Scientist: The target is a bacterial stress-response A/B barrel domain-containing protein.

Target sequence: MINHVVLFKLKDYPAEEKTEVIAELKAMLLGLKDKIAELKHIEVGENYELDSKSYDLALISHFESVEDLDVYRVHPEHLKVVKRVGETTEARAAVDFNF

Starting minibinder: GEKEERVLEIIEIIIEILRELREISEEEFEEFKKANRGFSEEDYDRMFNSLEKALRNYGLNITVEELKKLKDNKEFMEKAGDLGYMMKLFANQQ

Folding the sequences together gives this model.
Amino acid sequence: MINHVVLFKLKDYPAEEKTEVIAELKAMLLGLKDKIAELKHIEVGENYELDSKSYDLALISHFESVEDLDVYRVHPEHLKVVKRVGETTEARAAVDFNF
Amino acid sequence: GEKEERVLEIIEIIIEILRELREISEEEFEEFKKANRGFSEEDYDRMFNSLEKALRNYGLNITVEELKKLKDNKEFMEKAGDLGYMMKLFANQQ
């Protein structure tokens, strides 16, 4: 199995707007589970402290193989999420590992 | 044939979307390819296996066996290689 783990740091937003953007991104990511067969498991967590220096969102996702992760990366539904992530975030970090 | 043309069209669409999302120019992409040239036989096997499923998600049913018949098609191998480089860019994370 492949664990695809991603952390996101949002651009600077007023606190109320930041809360709305986080909710939007979380909903878009979680919605992929029903749209992408290769995505076997997904969790999305938000930082409990919005005004910290930490990253704002964490994605945990599982794939059966690196080939399936490749299929996910170019999936038309995933690319819609990537576009919105690009508009709303200033940094991301990722690690892919076997488990 | 019609399937082969459709494969080339879909690969080009994916490459263009990824390039826009990565915000990379054609010149920058060409420089990246020069600096990272080379795919192993295992890299090509991975590509063919993933491409069958990827193309299905774009509305084209084509098997790995049918895709492998395109290995002698120079245009296909060039575009598939470009897709592979674009995937490397996404994996490297800025």
């Amino acid at each position: 199995m492949i664990n695809h783990v991603v952390l996101f740091k949002l651009k600077d937003y007023p606190a109320e707007e930041k809360t709305e953007v986080i909710a939007e991104l979380k909903a878009m990511l979680l919605g992929l589970k029903d749209k992408i067969a290769e995505l076997k498991h997904i969790e999305v967590g938000e930082n409990y402290e919005l005004d910290s220096k930490s990253y704002d969102l964490a994605l945990i996702s599982h794939f059966e193989s690196v080939e399936d992760l490749d299929v996910y990366r170019v999936h038309p539904e995933h690319l819609k999420v990537v576009k919105r992530v690009g508009e709303t975030t200033e940094a991301r970090a990722a690690v892919d590992f076997n488990f | 044939g019609e399937k082969e043309e459709r494969v080339l069209e879909i690969i080009e669409i994916i490459i263009e979307i990824l390039r826009e999302l990565r915000e990379i120019s054609e010149e920058e992409f060409e420089e990246f390819k020069k600096a990272n040239r080379g795919f192993s036989e295992e890299d090509y096997d991975r590509m063919f296996n993933s491409l069958e499923k990827a193309l299905r998600n774009y509305g084209l049913n084509i098997t790995v066996e049918e895709l492998k018949k395109l290995k002698d098609n120079k245009e296909f191998m060039e575009k598939a290689g470009d897709l592979g480089y674009m995937m490397k860019l996404f994996a490297n994370q800025q």

Colleague: All structures and binding outcomes here are predictions from modeled complexes, not measurements.

Scientist: Is S50→A/T63→S/N73→D in the binder favourable for binding?

Colleague: Very unfavourable, by prediction, so the starting sequence remains the baseline. In binder helix 3, S50 rests against target E67, while alanine only grazes target V71. Binder L21 and R46 lose some packing too. The other mutations sit in loops without steady target contact, though I can't exclude them as causes.

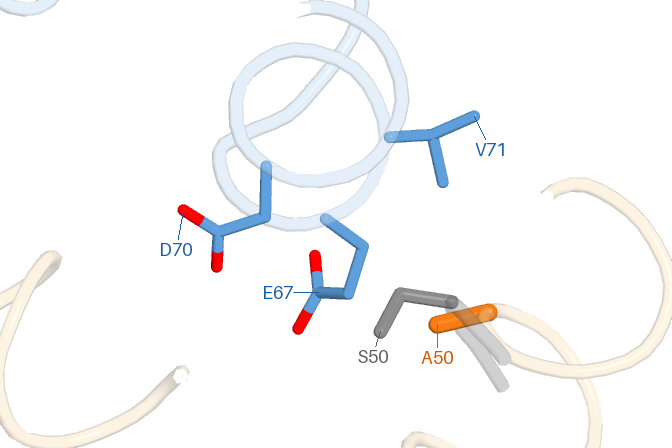
S50→A near target E67, D70 and V71, with the old side chain gray, the new one orange and target residues blue. The close-ups each come from a single predicted structure, whose polar contacts are dashed; only those that persist from model to model count as bonds in the text.

Scientist: Which way does binding move with R46→N/K53→I/Q93→W?

Colleague: Downward, in the model. Helix 3 loses its salt bridges from R46 to target D70 and from K53 to target D68. Tryptophan in helix 5 gains packing on target V82 and R92, which apparently doesn't compensate. The baseline stays.

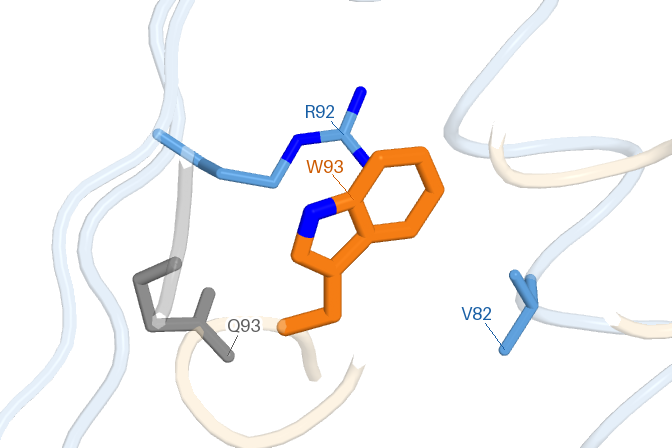
Q93→W beside target V82 and R92, with the old binder laid onto the new pose.

Scientist: Would I17→K/K53→R/Y58→L hurt how the binder sticks?

Colleague: Yes, it's predicted to hurt badly, and no reliable complex emerges. In the baseline, which we keep, I17 in helix 1 meets target L79. Y58 in helix 3 lies on target P76 and hydrogen-bonds to the target's V74 backbone, a bond leucine's side chain cannot make.

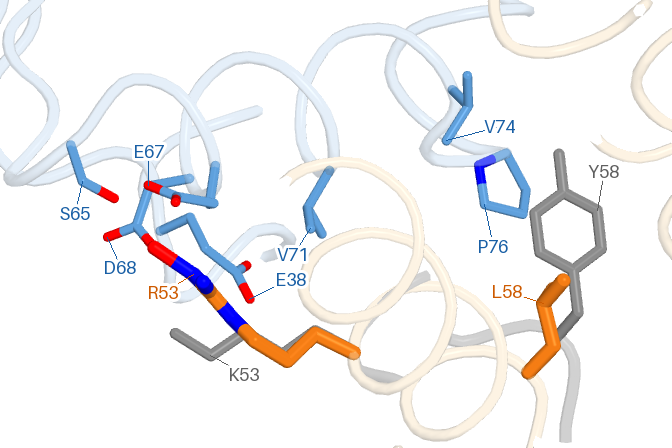
K53→R/Y58→L with target E38, D68, V71, V74 and P76.

Scientist: Tell me plainly whether K53→L/N57→W/Y58→F helps or harms.

Colleague: It harms predicted binding severely and is dropped. There is no trustworthy pose to read, but it removes K53's charge and Y58's hydroxyl, and adds bulk where N57 meets target H75.

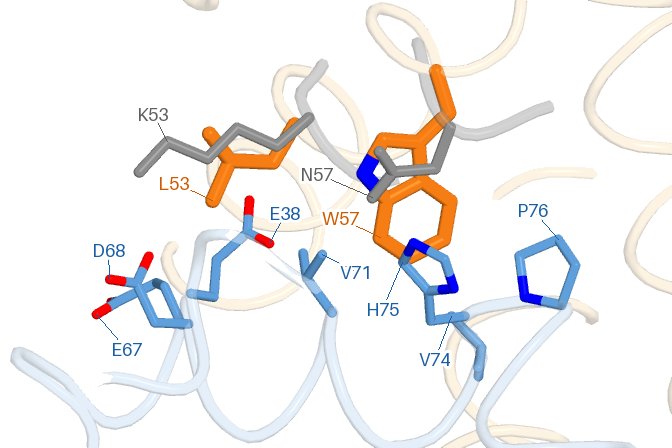
N57→W/K53→L with target D68, V71, H75 and P76.

Scientist: Choose a label for R46→M/A54→M/Q94→L: beneficial, detrimental or neutral.

Colleague: Neutral, as computed, so the baseline stands. Position 46 loses its salt bridge, but M54 in helix 3 fills in against target D70, V71 and V74, and the terminal leucine reaches a largely hydrophobic patch around target F8 and V82. Gains and losses may cancel.

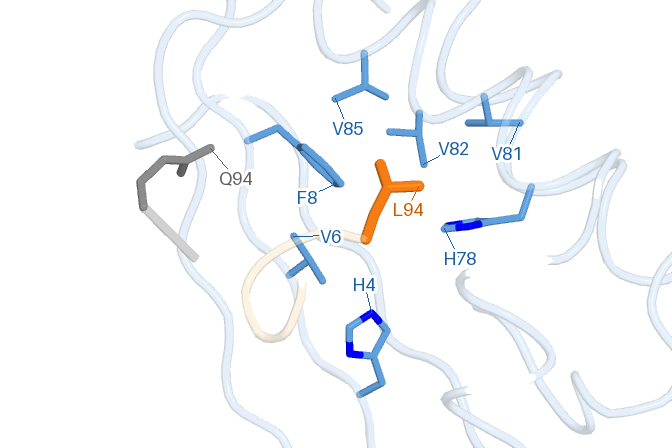
Q94→L among target F8, H78, V81, V82 and V85, with the old binder laid onto the new pose.

Scientist: Is L21→I/K53→R/F90→Y favourable or unfavourable?

Colleague: Unfavourable in the prediction, and not kept. In helix 1, position 21 loses target L79. Yet arginine bridges to both target E38 and D68, and tyrosine in helix 5 adds target R73 to its contact with V82. The contacts don't readily explain the decline.

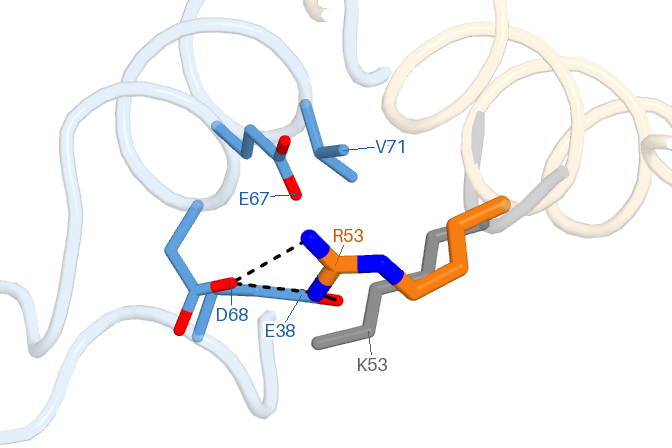
K53→R with target E38, E67, D68 and V71.

Scientist: What direction does I14→Y/I17→W/M87→Y take binding?

Colleague: Sharply downward, the model says, with no credible pose, so we discard it. I14 in helix 1 and M87 in helix 5 both touch target V74, and I17 touches target L79. Large rings may overcrowd that surface.

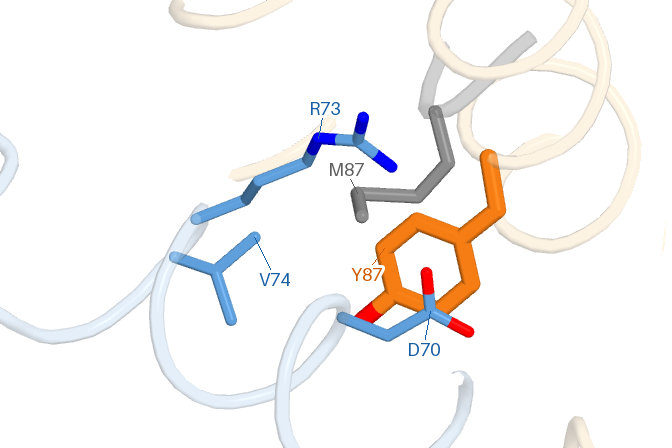
M87→Y with target D70, R73 and V74.

Scientist: Would I17→K/M87→F/Q94→F hurt?

Colleague: Yes, it's expected to, so the baseline holds. F94 gains hydrophobic packing on target V6, V82 and V85, but F87 loses methionine's contact with target R73. Lysine still reaches target L79, where its charge may be unwelcome.

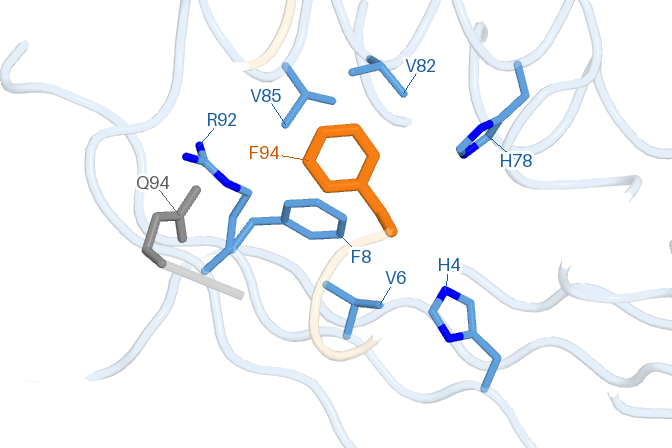
Q94→F with target V6, V82, V85 and R92, the old binder laid onto the new pose.

Scientist: Does I17→T/Y58→F/F90→M help or harm?

Colleague: It harms considerably, by prediction, and is set aside. Threonine hardly reaches target L79, and M90 loses phenylalanine's hold on target V82. F58 still lies on target P76 but lacks the hydroxyl for the backbone hydrogen bond. Any of these could contribute.

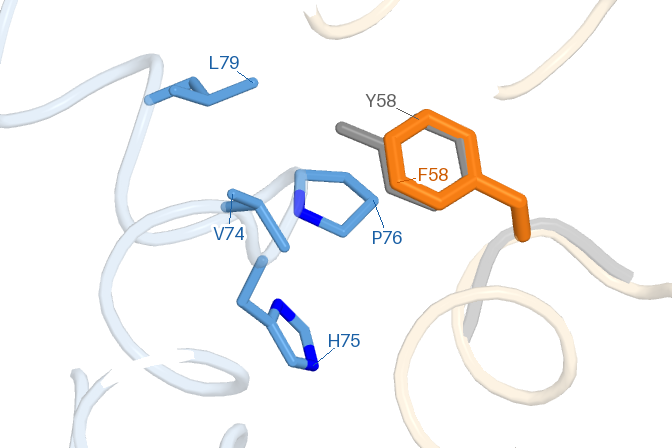
Y58→F with target V74, H75, P76 and L79.

Scientist: How would you label L21→Y/N57→M/Q93→R?

Colleague: Strongly detrimental in the model, so nothing carries forward. M57 spreads from target H75 onto V71, V74 and P76, while Y21 loses target V82 and R93 finds no steady partner. The extra packing doesn't save it, and the cause is unclear.

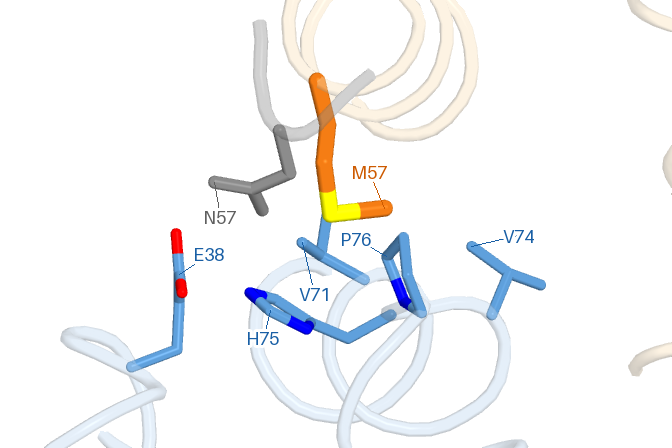
N57→M with target V71, V74, H75 and P76.

Scientist: Is L18→I/R46→Q/Y58→F favourable?

Colleague: It's computed to be unfavourable, leaving the baseline unchanged. Position 18 in helix 1 only brushes the target either way. The likelier costs are polar: Q46 gives up the salt bridge to target D70, and F58 the hydrogen bond to target V74.

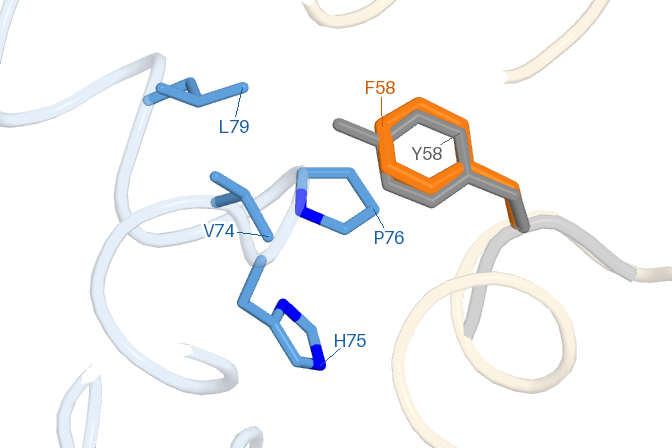
Y58→F beside target V74, H75, P76 and L79.

Scientist: Which way does binding go with Y58→H/A91→L/Q94→M?

Colleague: Far downward in the prediction, with no dependable pose, so it isn't kept. Histidine may be too short to replace tyrosine's hydrogen bond, and leucine may crowd the spot where A91 in helix 5 skims target R73.

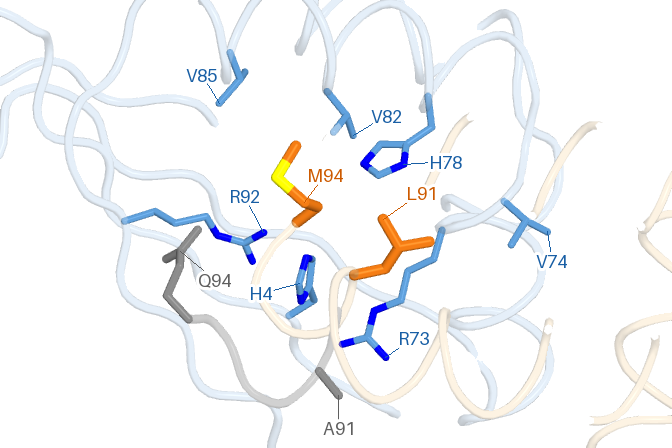
Q94→M/A91→L near target R73, V82 and R92, with the variant laid onto the earlier design's pose.

Scientist: Would N49→R/A54→P/A91→P hurt?

Colleague: Yes, it's predicted to hurt a lot, and we keep the baseline. The light target contacts at all these positions vanish, the binder shifts, and R46 loses target V66, E67 and D70. Proline lacks the backbone NH a helix uses, so helices 3 and 5 may distort.

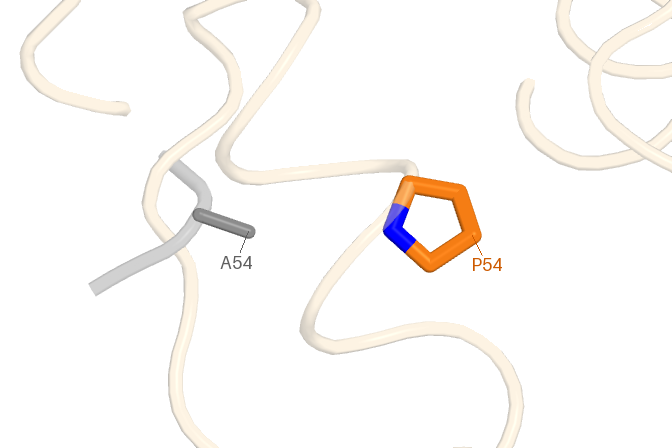
A54→P, with the old binder laid onto the new pose and no target residue close enough to draw.

Scientist: Plainly, does L21→Q/N57→V/Y58→E help or harm?

Colleague: It harms modeled binding and is dropped. Q21 trades target L79 and K83 for R92, V57 touches target H75 and P76, and E58 loses tyrosine's hydrogen bond. The binder shifts, gaining helix 1 contacts but breaking K53's salt bridge to target D68.

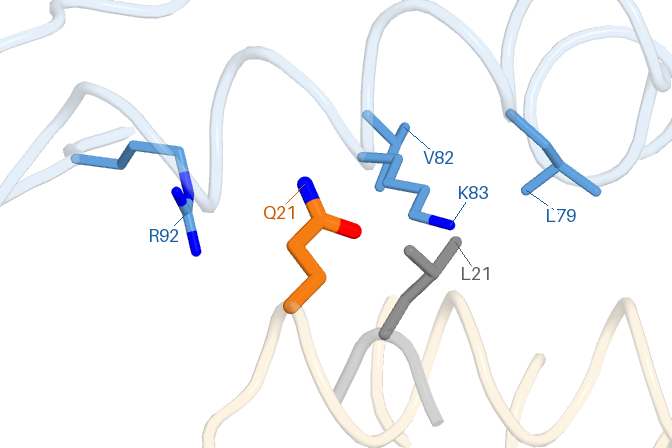
L21→Q with target L79, V82, K83 and R92.

Scientist: Pick a label for L18→I/R46→Y/Y58→L.

Colleague: Heavily detrimental, as predicted, so the baseline remains. No convincing complex forms. Losing both R46's charge and Y58's hydroxyl is a plausible reason.

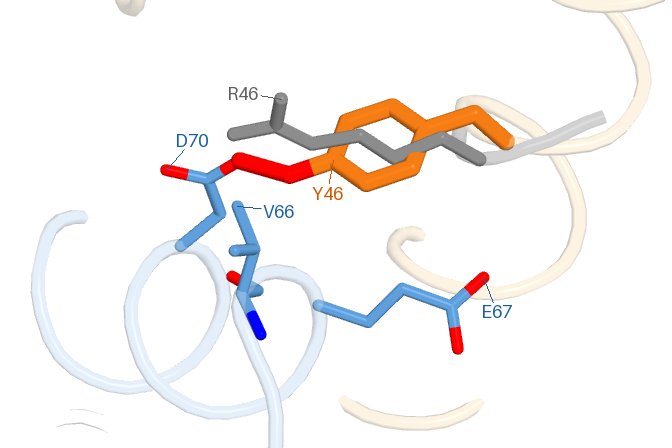
R46→Y with target V66, E67 and D70.

Scientist: Is A54→I/M87→I/F90→I favourable or unfavourable?

Colleague: Favourable, by prediction, and it becomes the baseline. Alanine only grazed target V71 and V74, whereas I54 packs against both. I87 keeps target D70 and V74 but releases R73. I90 moves from target V82 to R73, and binder R22 now meets V82. Compact hydrophobic side chains seem to fit here, though the mutations share the credit.

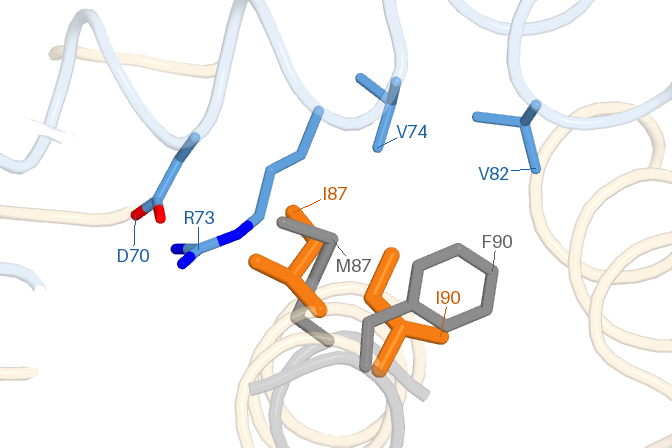
M87→I/F90→I with target D70, R73, V74 and V82.

Scientist: What direction does binding take with I17→M/L18→T/R22→N?

Colleague: Upward in the model, making this the new baseline. In helix 1, flexible M17 regains packing on target L79, which isoleucine had nearly lost, and T18 settles on target V74. N22 gives up packing on target V82 but removes a positive charge near target R92, perhaps easing repulsion. Binder Q94 also gains a hydrogen bond to target R73.

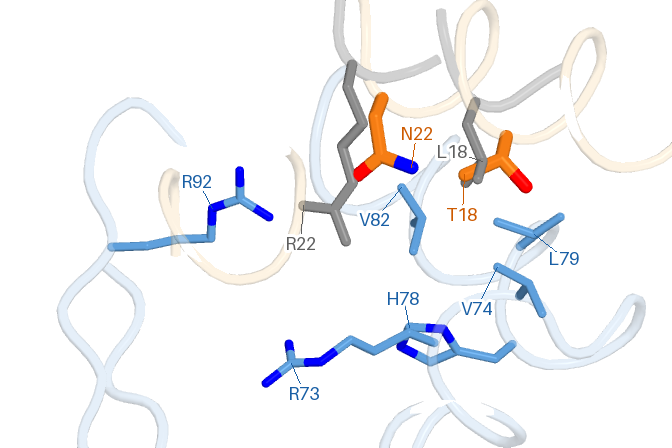
R22→N/L18→T with target V74, L79, V82 and R92.

Scientist: Would I54→L/A91→D/Q94→E hurt?

Colleague: Yes, it's expected to hurt greatly, so it isn't adopted. Leucine keeps isoleucine's partners. D91 forms a salt bridge with target R73 but sits near the like-charged target D96. E94 trades glutamine's hydrogen bonds to target R73 and D96 for a bridge to R92, beside hydrophobic F8 and V82. Those surroundings may cost more than the bridges return.

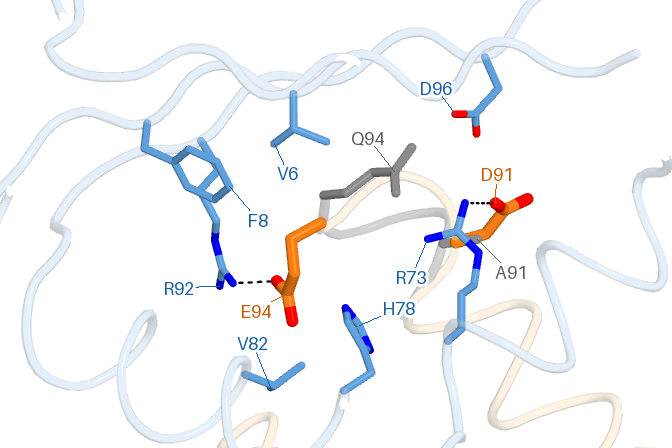
Q94→E/A91→D with target F8, R73, V82, R92 and D96, the old binder laid onto the new pose.

Scientist: Does L21→A/I62→A/Q93→S help or harm?

Colleague: Neither, really, in the prediction, so the baseline stays. A21 keeps target L79 and exchanges K83 for V82, while positions 62 and 93 have no steady target contact before or after. M17 and Q94 lose some contacts without evident cost.

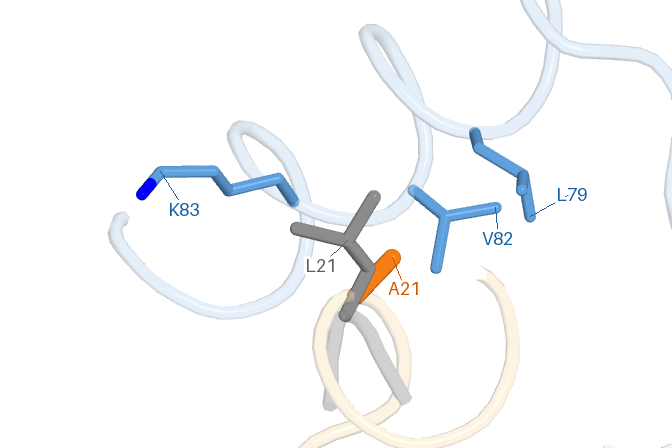
L21→A with target L79, V82 and K83.

Scientist: Which design is best overall?

Colleague: The one carrying I17→M/L18→T/R22→N/A54→I/M87→I/F90→I. It is predicted to bind far better than the start, with a confidently modeled interface.

Final sequence: GEKEERVLEIIEIIIEMTRELNEISEEEFEEFKKANRGFSEEDYDRMFNSLEKILRNYGLNITVEELKKLKDNKEFMEKAGDLGYMIKLIANQQ

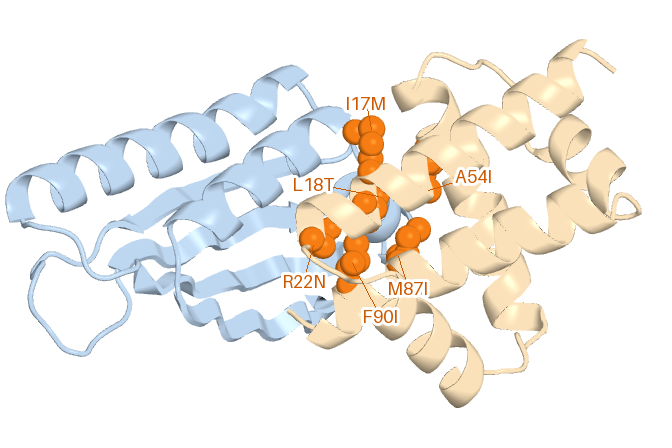
The final complex, with the target pale blue, the binder pale orange and side chains that differ from the start as orange spheres.

Scientist: So what does this target want from a binder?

Colleague: The predictions favor modest side chains packed around target V71, V74 and L79: binder I14, M17, T18, I54 and I87, with I90 and A91 against target R73. Position 21 tolerates leucine or alanine.

Around that core, they favor positive R46 and K53 facing target D70 and D68, small polar S50 and N57 against target E67 and H75, and neutral Q94 hydrogen-bonding to target R73 and D96. Y58 supplies a ring for target P76 and a hydroxyl for the V74 backbone. Every design replacing Y58 or K53 fares worse, whereas R46 is lost in one neutral design with added packing elsewhere.

They disfavor new bulky rings in the core, prolines in the contacting helices and acidic residues at 91 and 94. Since the mutations come in groups, each preference is an inference, and added contacts alone don't ensure better predicted binding.